# Design review of a minibinder for a Hyphomicrobiales aspartyl protease family protein

The target was an aspartyl protease family protein from Hyphomicrobiales, possibly a single domain of it.

Target sequence: MRIPLQLETRDEGFMRFPMMSVDFGFGSRGYHAKALIDTGADLQALDETLLQNLGCPRTGEMHRVRTVHGEKNFHRYRVIIEFPVIQAASEIEVTGIDLSGRTYQAILGVPLLELGILHLNPRNESYFELFADRVASPPTSSS

Starting minibinder: QPLEGRKPLPLTEGERAELARLLAEAQALANDPRASQEEIMAAPNRLLDAAERIPGVERVIMETDENGQLSLRVYAQ

Predicted complex (target, then binder):
Amino acid sequence: MRIPLQLETRDEGFMRFPMMSVDFGFGSRGYHAKALIDTGADLQALDETLLQNLGCPRTGEMHRVRTVHGEKNFHRYRVIIEFPVIQAASEIEVTGIDLSGRTYQAILGVPLLELGILHLNPRNESYFELFADRVASPPTSSS
Amino acid sequence: QPLEGRKPLPLTEGERAELARLLAEAQALANDPRASQEEIMAAPNRLLDAAERIPGVERVIMETDENGQLSLRVYAQ
Repeated sequence: MRIPLQLETRDEGFMRFPMMSVDFGFGSRGYHAKALIDTGADLQALDETLLQNLGCPRTGEMHRVRTVHGEKNFHRYRVIIEFPVIQAASEIEVTGIDLSGRTYQAILGVPLLELGILHLNPRNESYFELFADRVASPPTSSS
Repeated sequence: QPLEGRKPLPLTEGERAELARLLAEAQALANDPRASQEEIMAAPNRLLDAAERIPGVERVIMETDENGQLSLRVYAQ
């Protein structure tokens, strides 16, 4: 199963980055968001204002990050992630960060990417393809 | 759970007008360089609160498109 990606500029640069349309929600509230796909991220993160507006509960845990200016602490939240194209949903834990002013509301990293193959093609279609053993397969014709 | 089990909720004229007003307010604040961060953060919450109070609603989904235009979809079970 394939989830489309769009290659888009992310800020004032000219470089294009893979973006995925996903829904995030909790209870009756949802947001159709744009997520940056980041192979260098080992966690999932969402804009904290969005998490609060959706009413997502804090887990009580903190994510601690060291910067050149000292430590920063971010709250962790539970959120429902939904992939409308493949009609799938899951509850995940994410870190609330400040993405105000960005063209995307979320960062999805390695925990998602371990589930399939990332196809980045700036000349044609880009997509994330789930491993076939996660879906009932069509008949194999040649092995 | 299947996402396509949701149906659009028919809205009264009054309900459509109220949501349209709140959506326009949220859009105007998002576009206003003088708006405070508190104003920008609070407007989506007012819109979602109003939509959730509509009888028969099961889910409300806010979206910002590629042009920065806000929209809201309201679903029944």

All structures and all gains or losses in binding described here were computed, and none was checked by experiment.

Trial 1. With Glu4Gln+Arg6Ile, predicted affinity was lower than for the starting design, which remained the current lead. Both edits lay in the binder's N-terminal loop. Glu4 had rested against target Gln87 and hydrogen-bonded to it, whereas Gln4 only grazed it. Arg6 had formed a salt bridge with target Glu82, which uncharged Ile6 could not replace, and binder Arg59 also lost its hydrogen bond to the backbone of target Gly27. These polar losses probably accounted for the decline, though neither edit could be singled out.

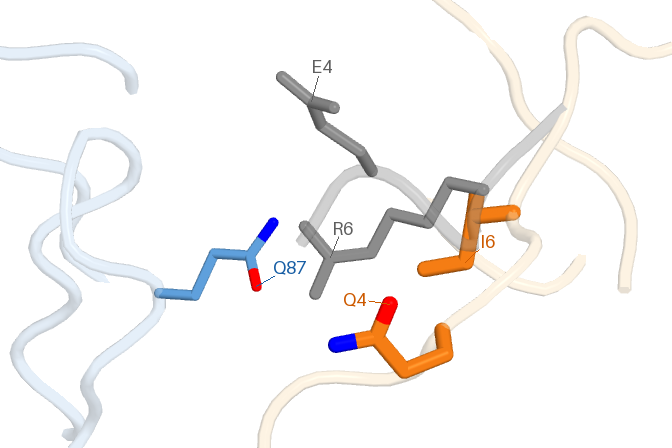
Glu4Gln+Arg6Ile near target Gln87, with the old binder overlaid on the new pose, old side chains in gray, new ones in orange and target residues in blue. In every panel, a dashed line is a polar contact in that particular model; the text counts only contacts that most of the models share.

Trial 2. Leu48Lys made the modelled interaction far weaker. Leu48, in the binder's second helix, had nestled against target Arg29 and Asn53, and with lysine there the binder could not be placed reliably. A likely reason was that the edit removed hydrophobic surface and put a positive charge beside the target's arginine.

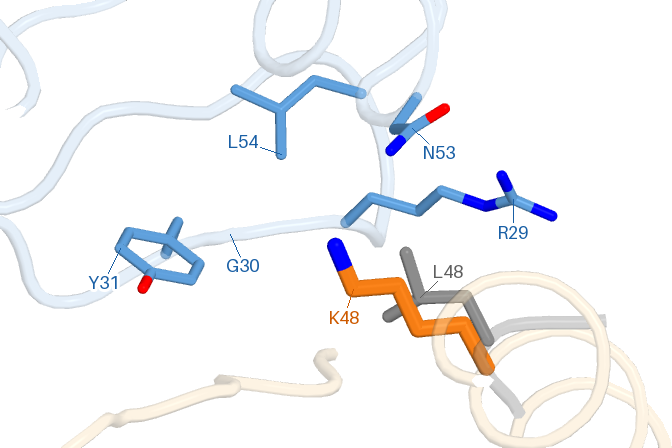
Leu48Lys with target Arg29, Gly30, Tyr31, Asn53 and Leu54.

Trial 3. Glu58Arg+Met62Phe came out far behind in the prediction. Both positions lay in the binder's first strand, which paired with a strand of the target. Residue 58 only brushed target Ser28 before and after, and Phe62 kept the methionine's backbone hydrogen bonds to target Gly30 and His32 and its contact with Tyr31. Farther away, binder Glu4 lost its hold on target Gln87, but the contacts did not readily explain so large a drop.

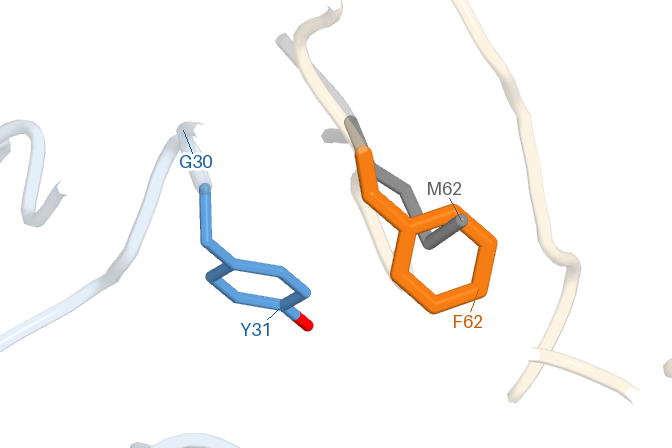
Met62Phe beside target Gly30 and Tyr31.

Trial 4. Leu3Val+Val60Ile ranked higher and became the current lead. In the N-terminal loop, Leu3 had leaned on target Glu82 and Pro84. Val3 instead lay along target Gln87, Ala88 and Ala89 and bonded backbone to backbone with Gln87, while binder Glu4 gave up its hydrogen bond to that residue. In the strand, Ile60 preserved the backbone pairing with target Ser28 and Gly30, as suited another β-branched residue. The repositioned loop was the more visible change, but either edit could have supplied the gain.

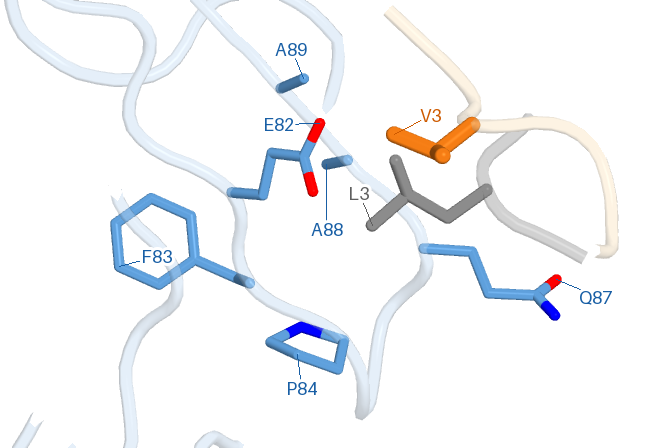
Leu3Val with target Glu82, Phe83, Pro84, Gln87, Ala88 and Ala89.

Trial 5. Predicted affinity fell with Glu52Ser. From the second helix, Glu52 had hydrogen-bonded to target Ser28 and lain against target Arg29, forming a salt bridge with it. Serine hardly reached either residue, which suggested that the glutamate's length and negative charge were useful here.

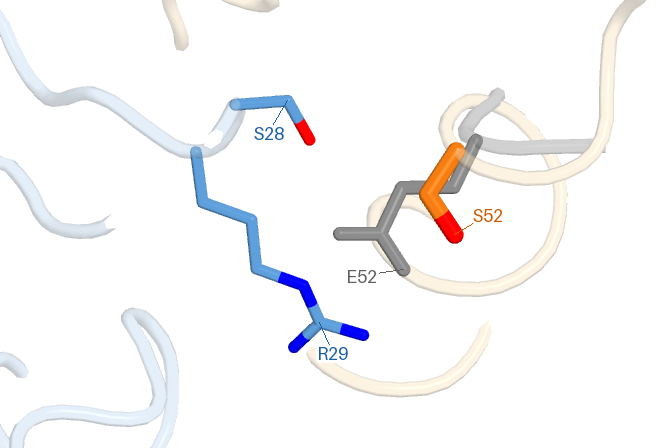
Glu52Ser next to target Ser28 and Arg29.

Trial 6. Gln1Tyr+Ile61Tyr ranked far lower than the current lead. At the binder's N terminus, Gln1 had made a backbone hydrogen bond with target Ala136, while Tyr1 merely skimmed target Pro84. In the strand, Tyr61 kept the isoleucine's contacts with target Gly30 and His32, reached Asp23 and hydrogen-bonded to Glu82. Those additions did not rescue the pair. The lost terminal bond or the bulk of a ring on the paired strand may have been responsible.

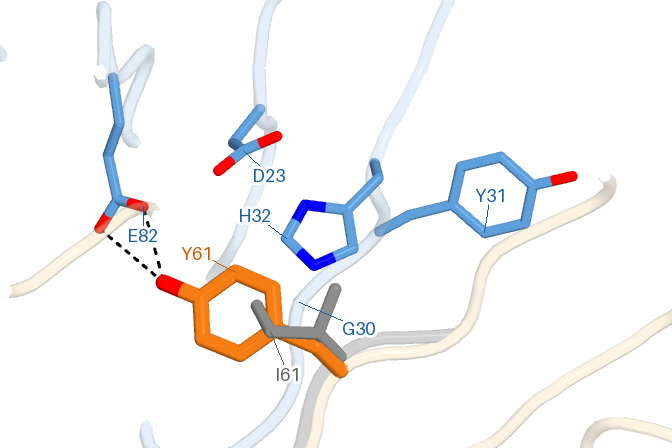
Ile61Tyr among target Asp23, Gly30, Tyr31, His32 and Glu82.

Trial 7. The modelled interaction got weaker with Gln37Tyr. Gln37, in the second helix, had made only glancing contact with target Thr49. The tyrosine hydrogen-bonded to target Asp47 and lay against Ser100, so the local contacts looked richer and did not account for the result.

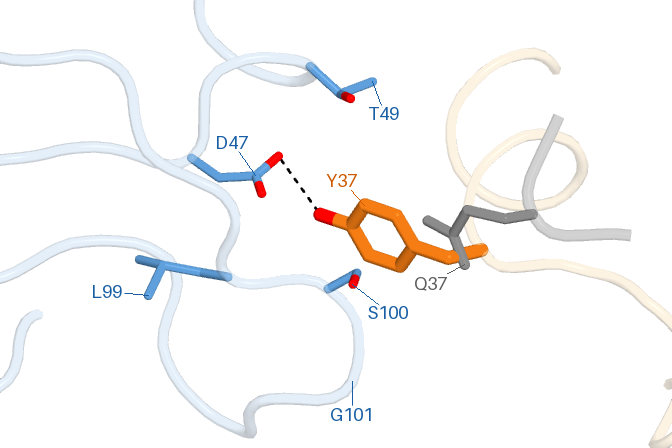
Gln37Tyr near target Asp47, Thr49, Leu99, Ser100 and Gly101, with the old binder overlaid on the new pose.

Trial 8. Asp49Glu left predicted affinity about the same, and the current lead was kept. Asp49, in the second helix, had formed a salt bridge with target Arg29, and the longer glutamate scarcely met that residue. This particular bridge therefore seemed dispensable, perhaps because the negative charge stayed nearby and binder Glu52 was also available to the arginine.

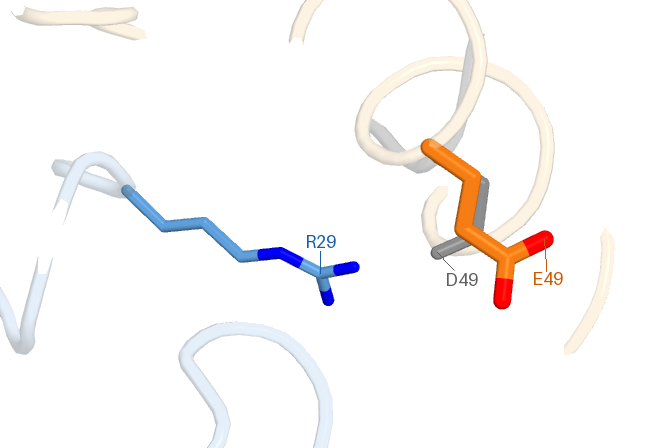
Asp49Glu beside target Arg29.

Trial 9. Arg59His+Ile60His fell far behind in the prediction. Arg59 had hydrogen-bonded to the backbone of target Gly27 and Arg29 and formed a salt bridge with target Glu82, while Ile60 had paired with target Ser28 and Gly30. The double histidine variant had no dependable bound position. Histidine is shorter than arginine, mostly uncharged and less inclined to form a strand than isoleucine, so either edit could have undermined the pairing.

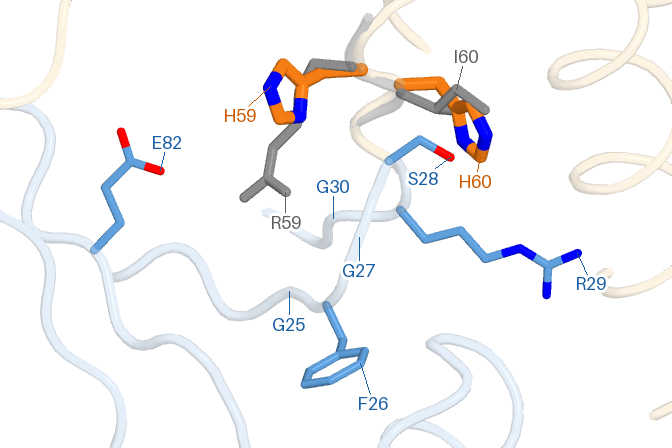
Arg59His+Ile60His with target residues Gly25 through Gly30 and Glu82.

Trial 10. For Arg59Ala, predicted affinity was lower. Alanine retained only a faint contact with target Ser28, losing the arginine's bonds to the target backbone and its salt bridge to Glu82. This single edit isolated the value of the binder's Arg59 side chain. The drop was smaller than in trial 9, suggesting that the histidines had done more harm than simply removing the arginine.

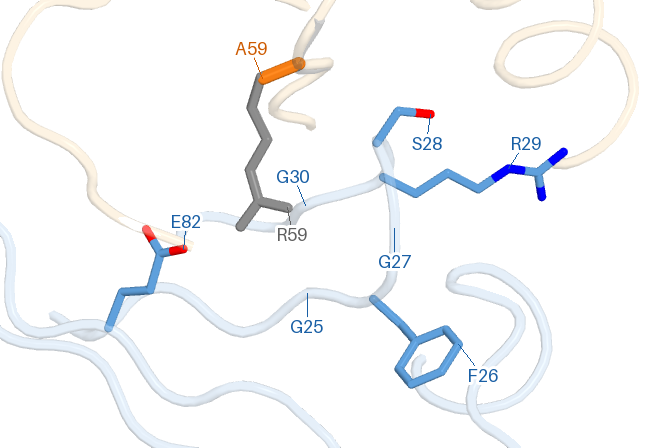
Arg59Ala with target residues Gly25 through Gly30 and Glu82.

Trial 11. Glu52Asp+Ile60Arg greatly weakened the modelled interaction. Glu52 had engaged target Ser28 and Arg29 from the helix, and Ile60 had paired with target Ser28 and Gly30 from the strand. After the edits, the model could not settle on how the binder sat. Aspartate may have been too short to serve the same partners, and Arg60 may have brought an unwelcome positive charge near target Arg29, but the two effects could not be separated.

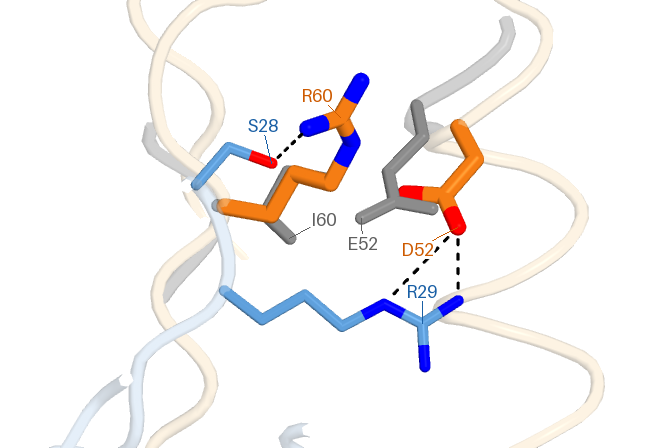
Glu52Asp+Ile60Arg near target Ser28 and Arg29.

Trial 12. Pro44Gln+Glu58Thr came out roughly level in the prediction and was not carried forward. In the second helix, Gln44 hydrogen-bonded to target Asn53, which proline had only grazed, while strand residue 58 stayed marginal to target Ser28. Elsewhere, binder Arg6 gained a salt bridge with target Asp23, and binder Glu66 came close to the similarly charged target Glu8. These changes may have offset one another, or each may have mattered little.

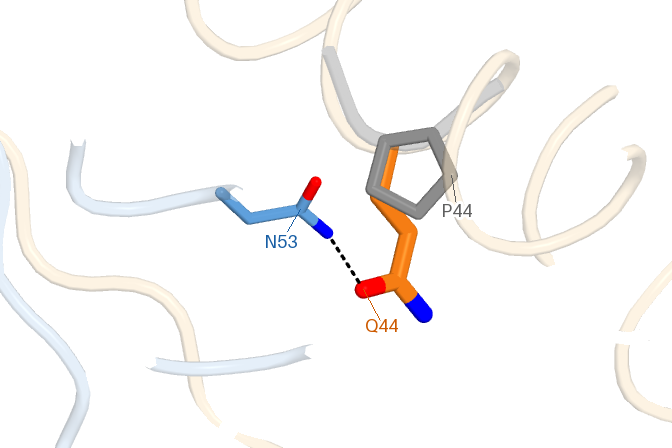
Pro44Gln beside target Asn53.

Trial 13. Glu63Gln made no appreciable difference to predicted affinity, so the current lead stood. Both side chains lay against target His32 from the binder's first strand. Because they are nearly alike in shape, the result suggested that this contact did not depend on a negative charge.

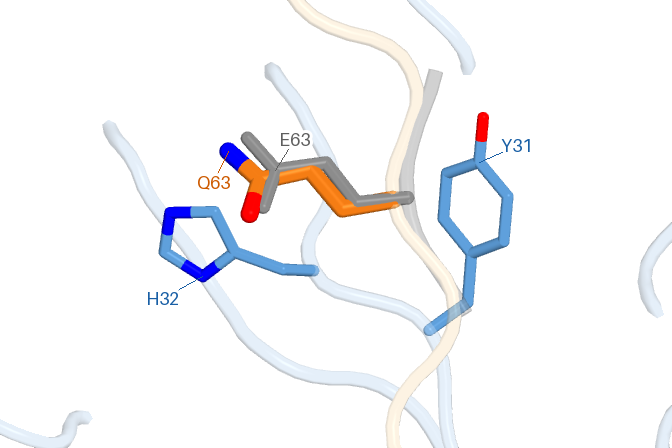
Glu63Gln with target Tyr31 and His32.

Trial 14. Leu48Pro ranked far lower. Proline still touched target Arg29 but lost the leucine's contact with Asn53. Binder Asn45 also lost its hydrogen bond to target Arg29, and binder Met62 came away from target Tyr31. New contacts from binder Arg59 to target Ser28 and from binder Ile60 to target Arg29 did not compensate. Proline cannot donate a backbone hydrogen bond, and it probably distorted the helix at the heart of the interface.

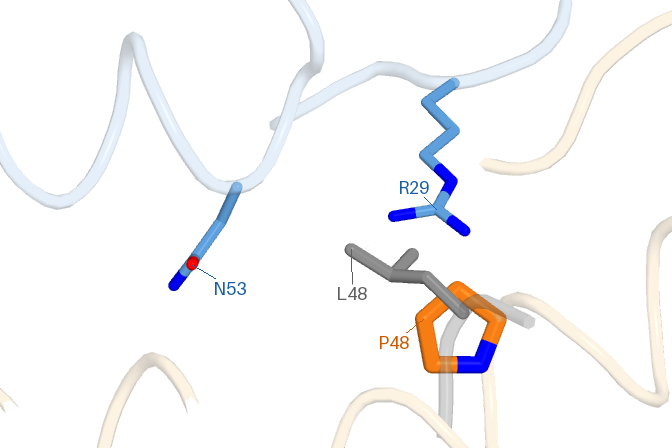
Leu48Pro with target Arg29 and Asn53.

Trial 15. With Gln1Ile+Arg59Asp, predicted affinity was far lower. Residue 1 exchanged its backbone bond with target Ala136 for a contact with target His32. Asp59 only brushed target Ser28, forfeiting the arginine's hydrogen bonds and salt bridge. Reversing the charge near target Glu82 could explain a larger drop than alanine had caused, although the terminal edit may have contributed.

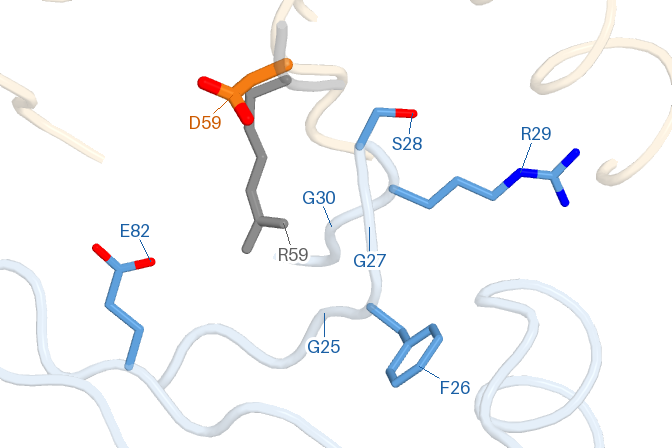
Arg59Asp with target residues Gly25 through Gly30 and Glu82.

Trial 16. Leu48Phe strengthened the modelled interaction and was adopted as the current lead. Leucine had touched target Arg29 and Asn53, whereas phenylalanine lay against Arg29 and Leu54. A flat ring can cover an arginine side chain and offer hydrophobic surface to a leucine, so it plausibly filled this site better. As a single edit, it could be credited with the gain.

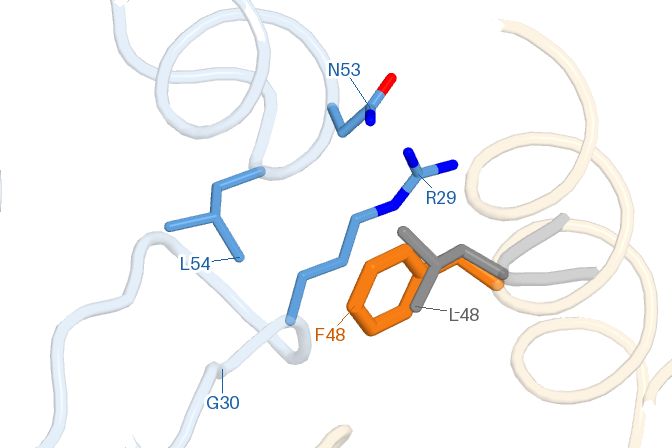
Leu48Phe with target Arg29, Gly30, Asn53 and Leu54.

Trial 17. Phe48Trp came out behind in the prediction. Tryptophan kept the contacts with target Arg29 and Leu54, added Tyr31 and Asn53, and hydrogen-bonded to the backbone of target Gly30. The contacts alone did not explain the loss. One possibility was that the fused rings were too large to fit comfortably between the binder's helix and the target.

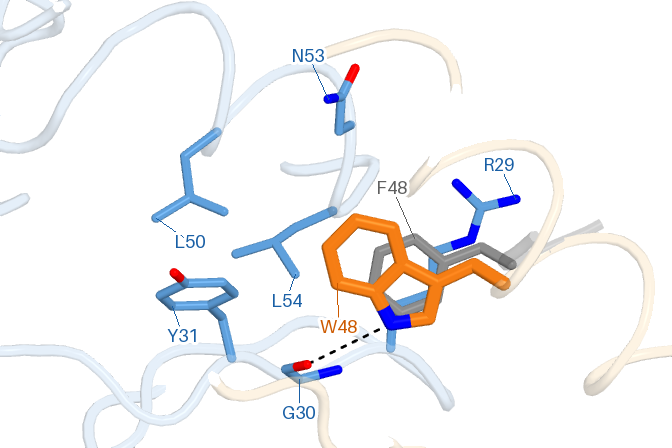
Phe48Trp among target Arg29, Gly30, Tyr31, Leu50, Asn53 and Leu54.

Trial 18. Pro44Val+Phe48Tyr raised predicted affinity, and both edits passed into the current lead. Val44 sat against target Asn53, which proline had hardly reached. Tyr48 stayed on target Arg29, gave up the contact with Leu54 and hydrogen-bonded to the backbone of target Gly30. Tyrosine may have offered that bond without tryptophan's bulk, and replacing proline may have steadied the helix. Neither edit was tested alone, so the gain belonged to the pair.

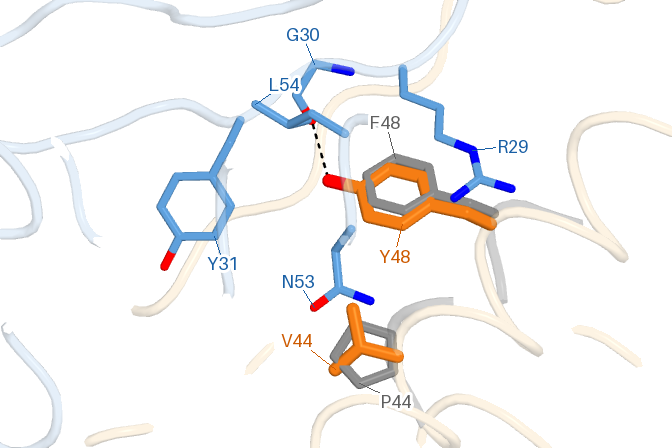
Pro44Val+Phe48Tyr with target Arg29, Gly30, Tyr31, Asn53 and Leu54.

Trial 19. Ile61Val ranked about the same and was not retained. Isoleucine had touched target Gly30 and His32, while valine touched Tyr31 and His32, and binder Arg59 picked up a contact with target Ser28. Both residues are hydrophobic and β-branched, which probably made them interchangeable at this strand position.

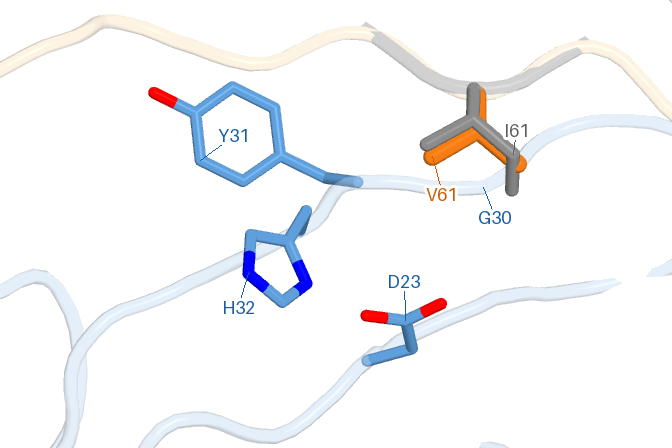
Ile61Val with target Asp23, Gly30, Tyr31 and His32.

The best design overall was that of trial 18, which differed from the start by Leu3Val+Pro44Val+Leu48Tyr+Val60Ile. It came out far ahead of the starting design in the prediction, and its interface was modelled with confidence.

Final minibinder: QPVEGRKPLPLTEGERAELARLLAEAQALANDPRASQEEIMAAVNRLYDAAERIPGVERIIMETDENGQLSLRVYAQ

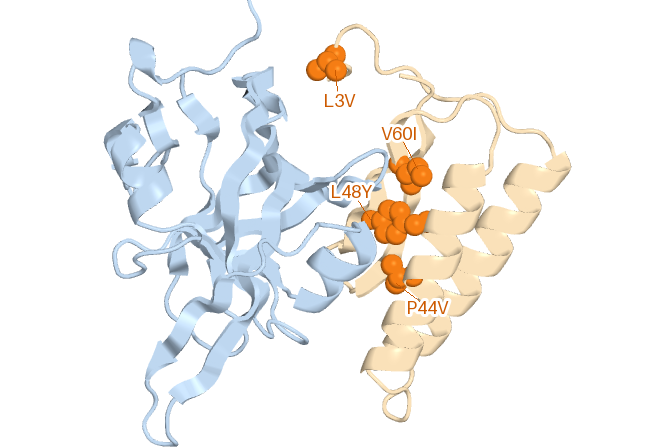
The whole final complex, with the target in pale blue, the binder in pale orange and the side chains that differ from the start as orange spheres.

The predictions favored a binder that paired a strand with the target's Ser28 to His32 segment and surrounded target Arg29 from a helix. In the strand, binder residues 60 and 62 supplied the backbone hydrogen bonds. The best design had isoleucine at 60, Met62 against target Tyr31 and Thr64 hydrogen-bonded to the same tyrosine. Position 61 accepted isoleucine or valine, and 63 accepted glutamate or glutamine. At 59 the predictions preferred arginine, whose long, positive side chain reached target Glu82.

In the helix, the favored residue at 48 had a single aromatic ring lying against target Arg29, either phenylalanine or, together with Val44 against target Asn53, tyrosine. Glutamate at 52 served both target Ser28 and Arg29. Binder Asn45 and Asp49 also engaged that arginine, with glutamate tolerated at 49, and binder Met41 met target Thr49 and Asn53. In the N-terminal loop, the best design kept Val3 against target Gln87 and Arg6 paired with target Glu82.

The predictions argued against lysine, proline or tryptophan at binder position 48, serine at 52, alanine at 59 and tyrosine at 37. Histidine or aspartate at 59, histidine or arginine at 60, aspartate at 52 and aromatic residues at 61 or 62 appeared only in pairs that ranked far lower, so the case against each was less certain. Extra contacts were a poor guide by themselves, since several bulky replacements touched more of the target and still had lower predicted affinity.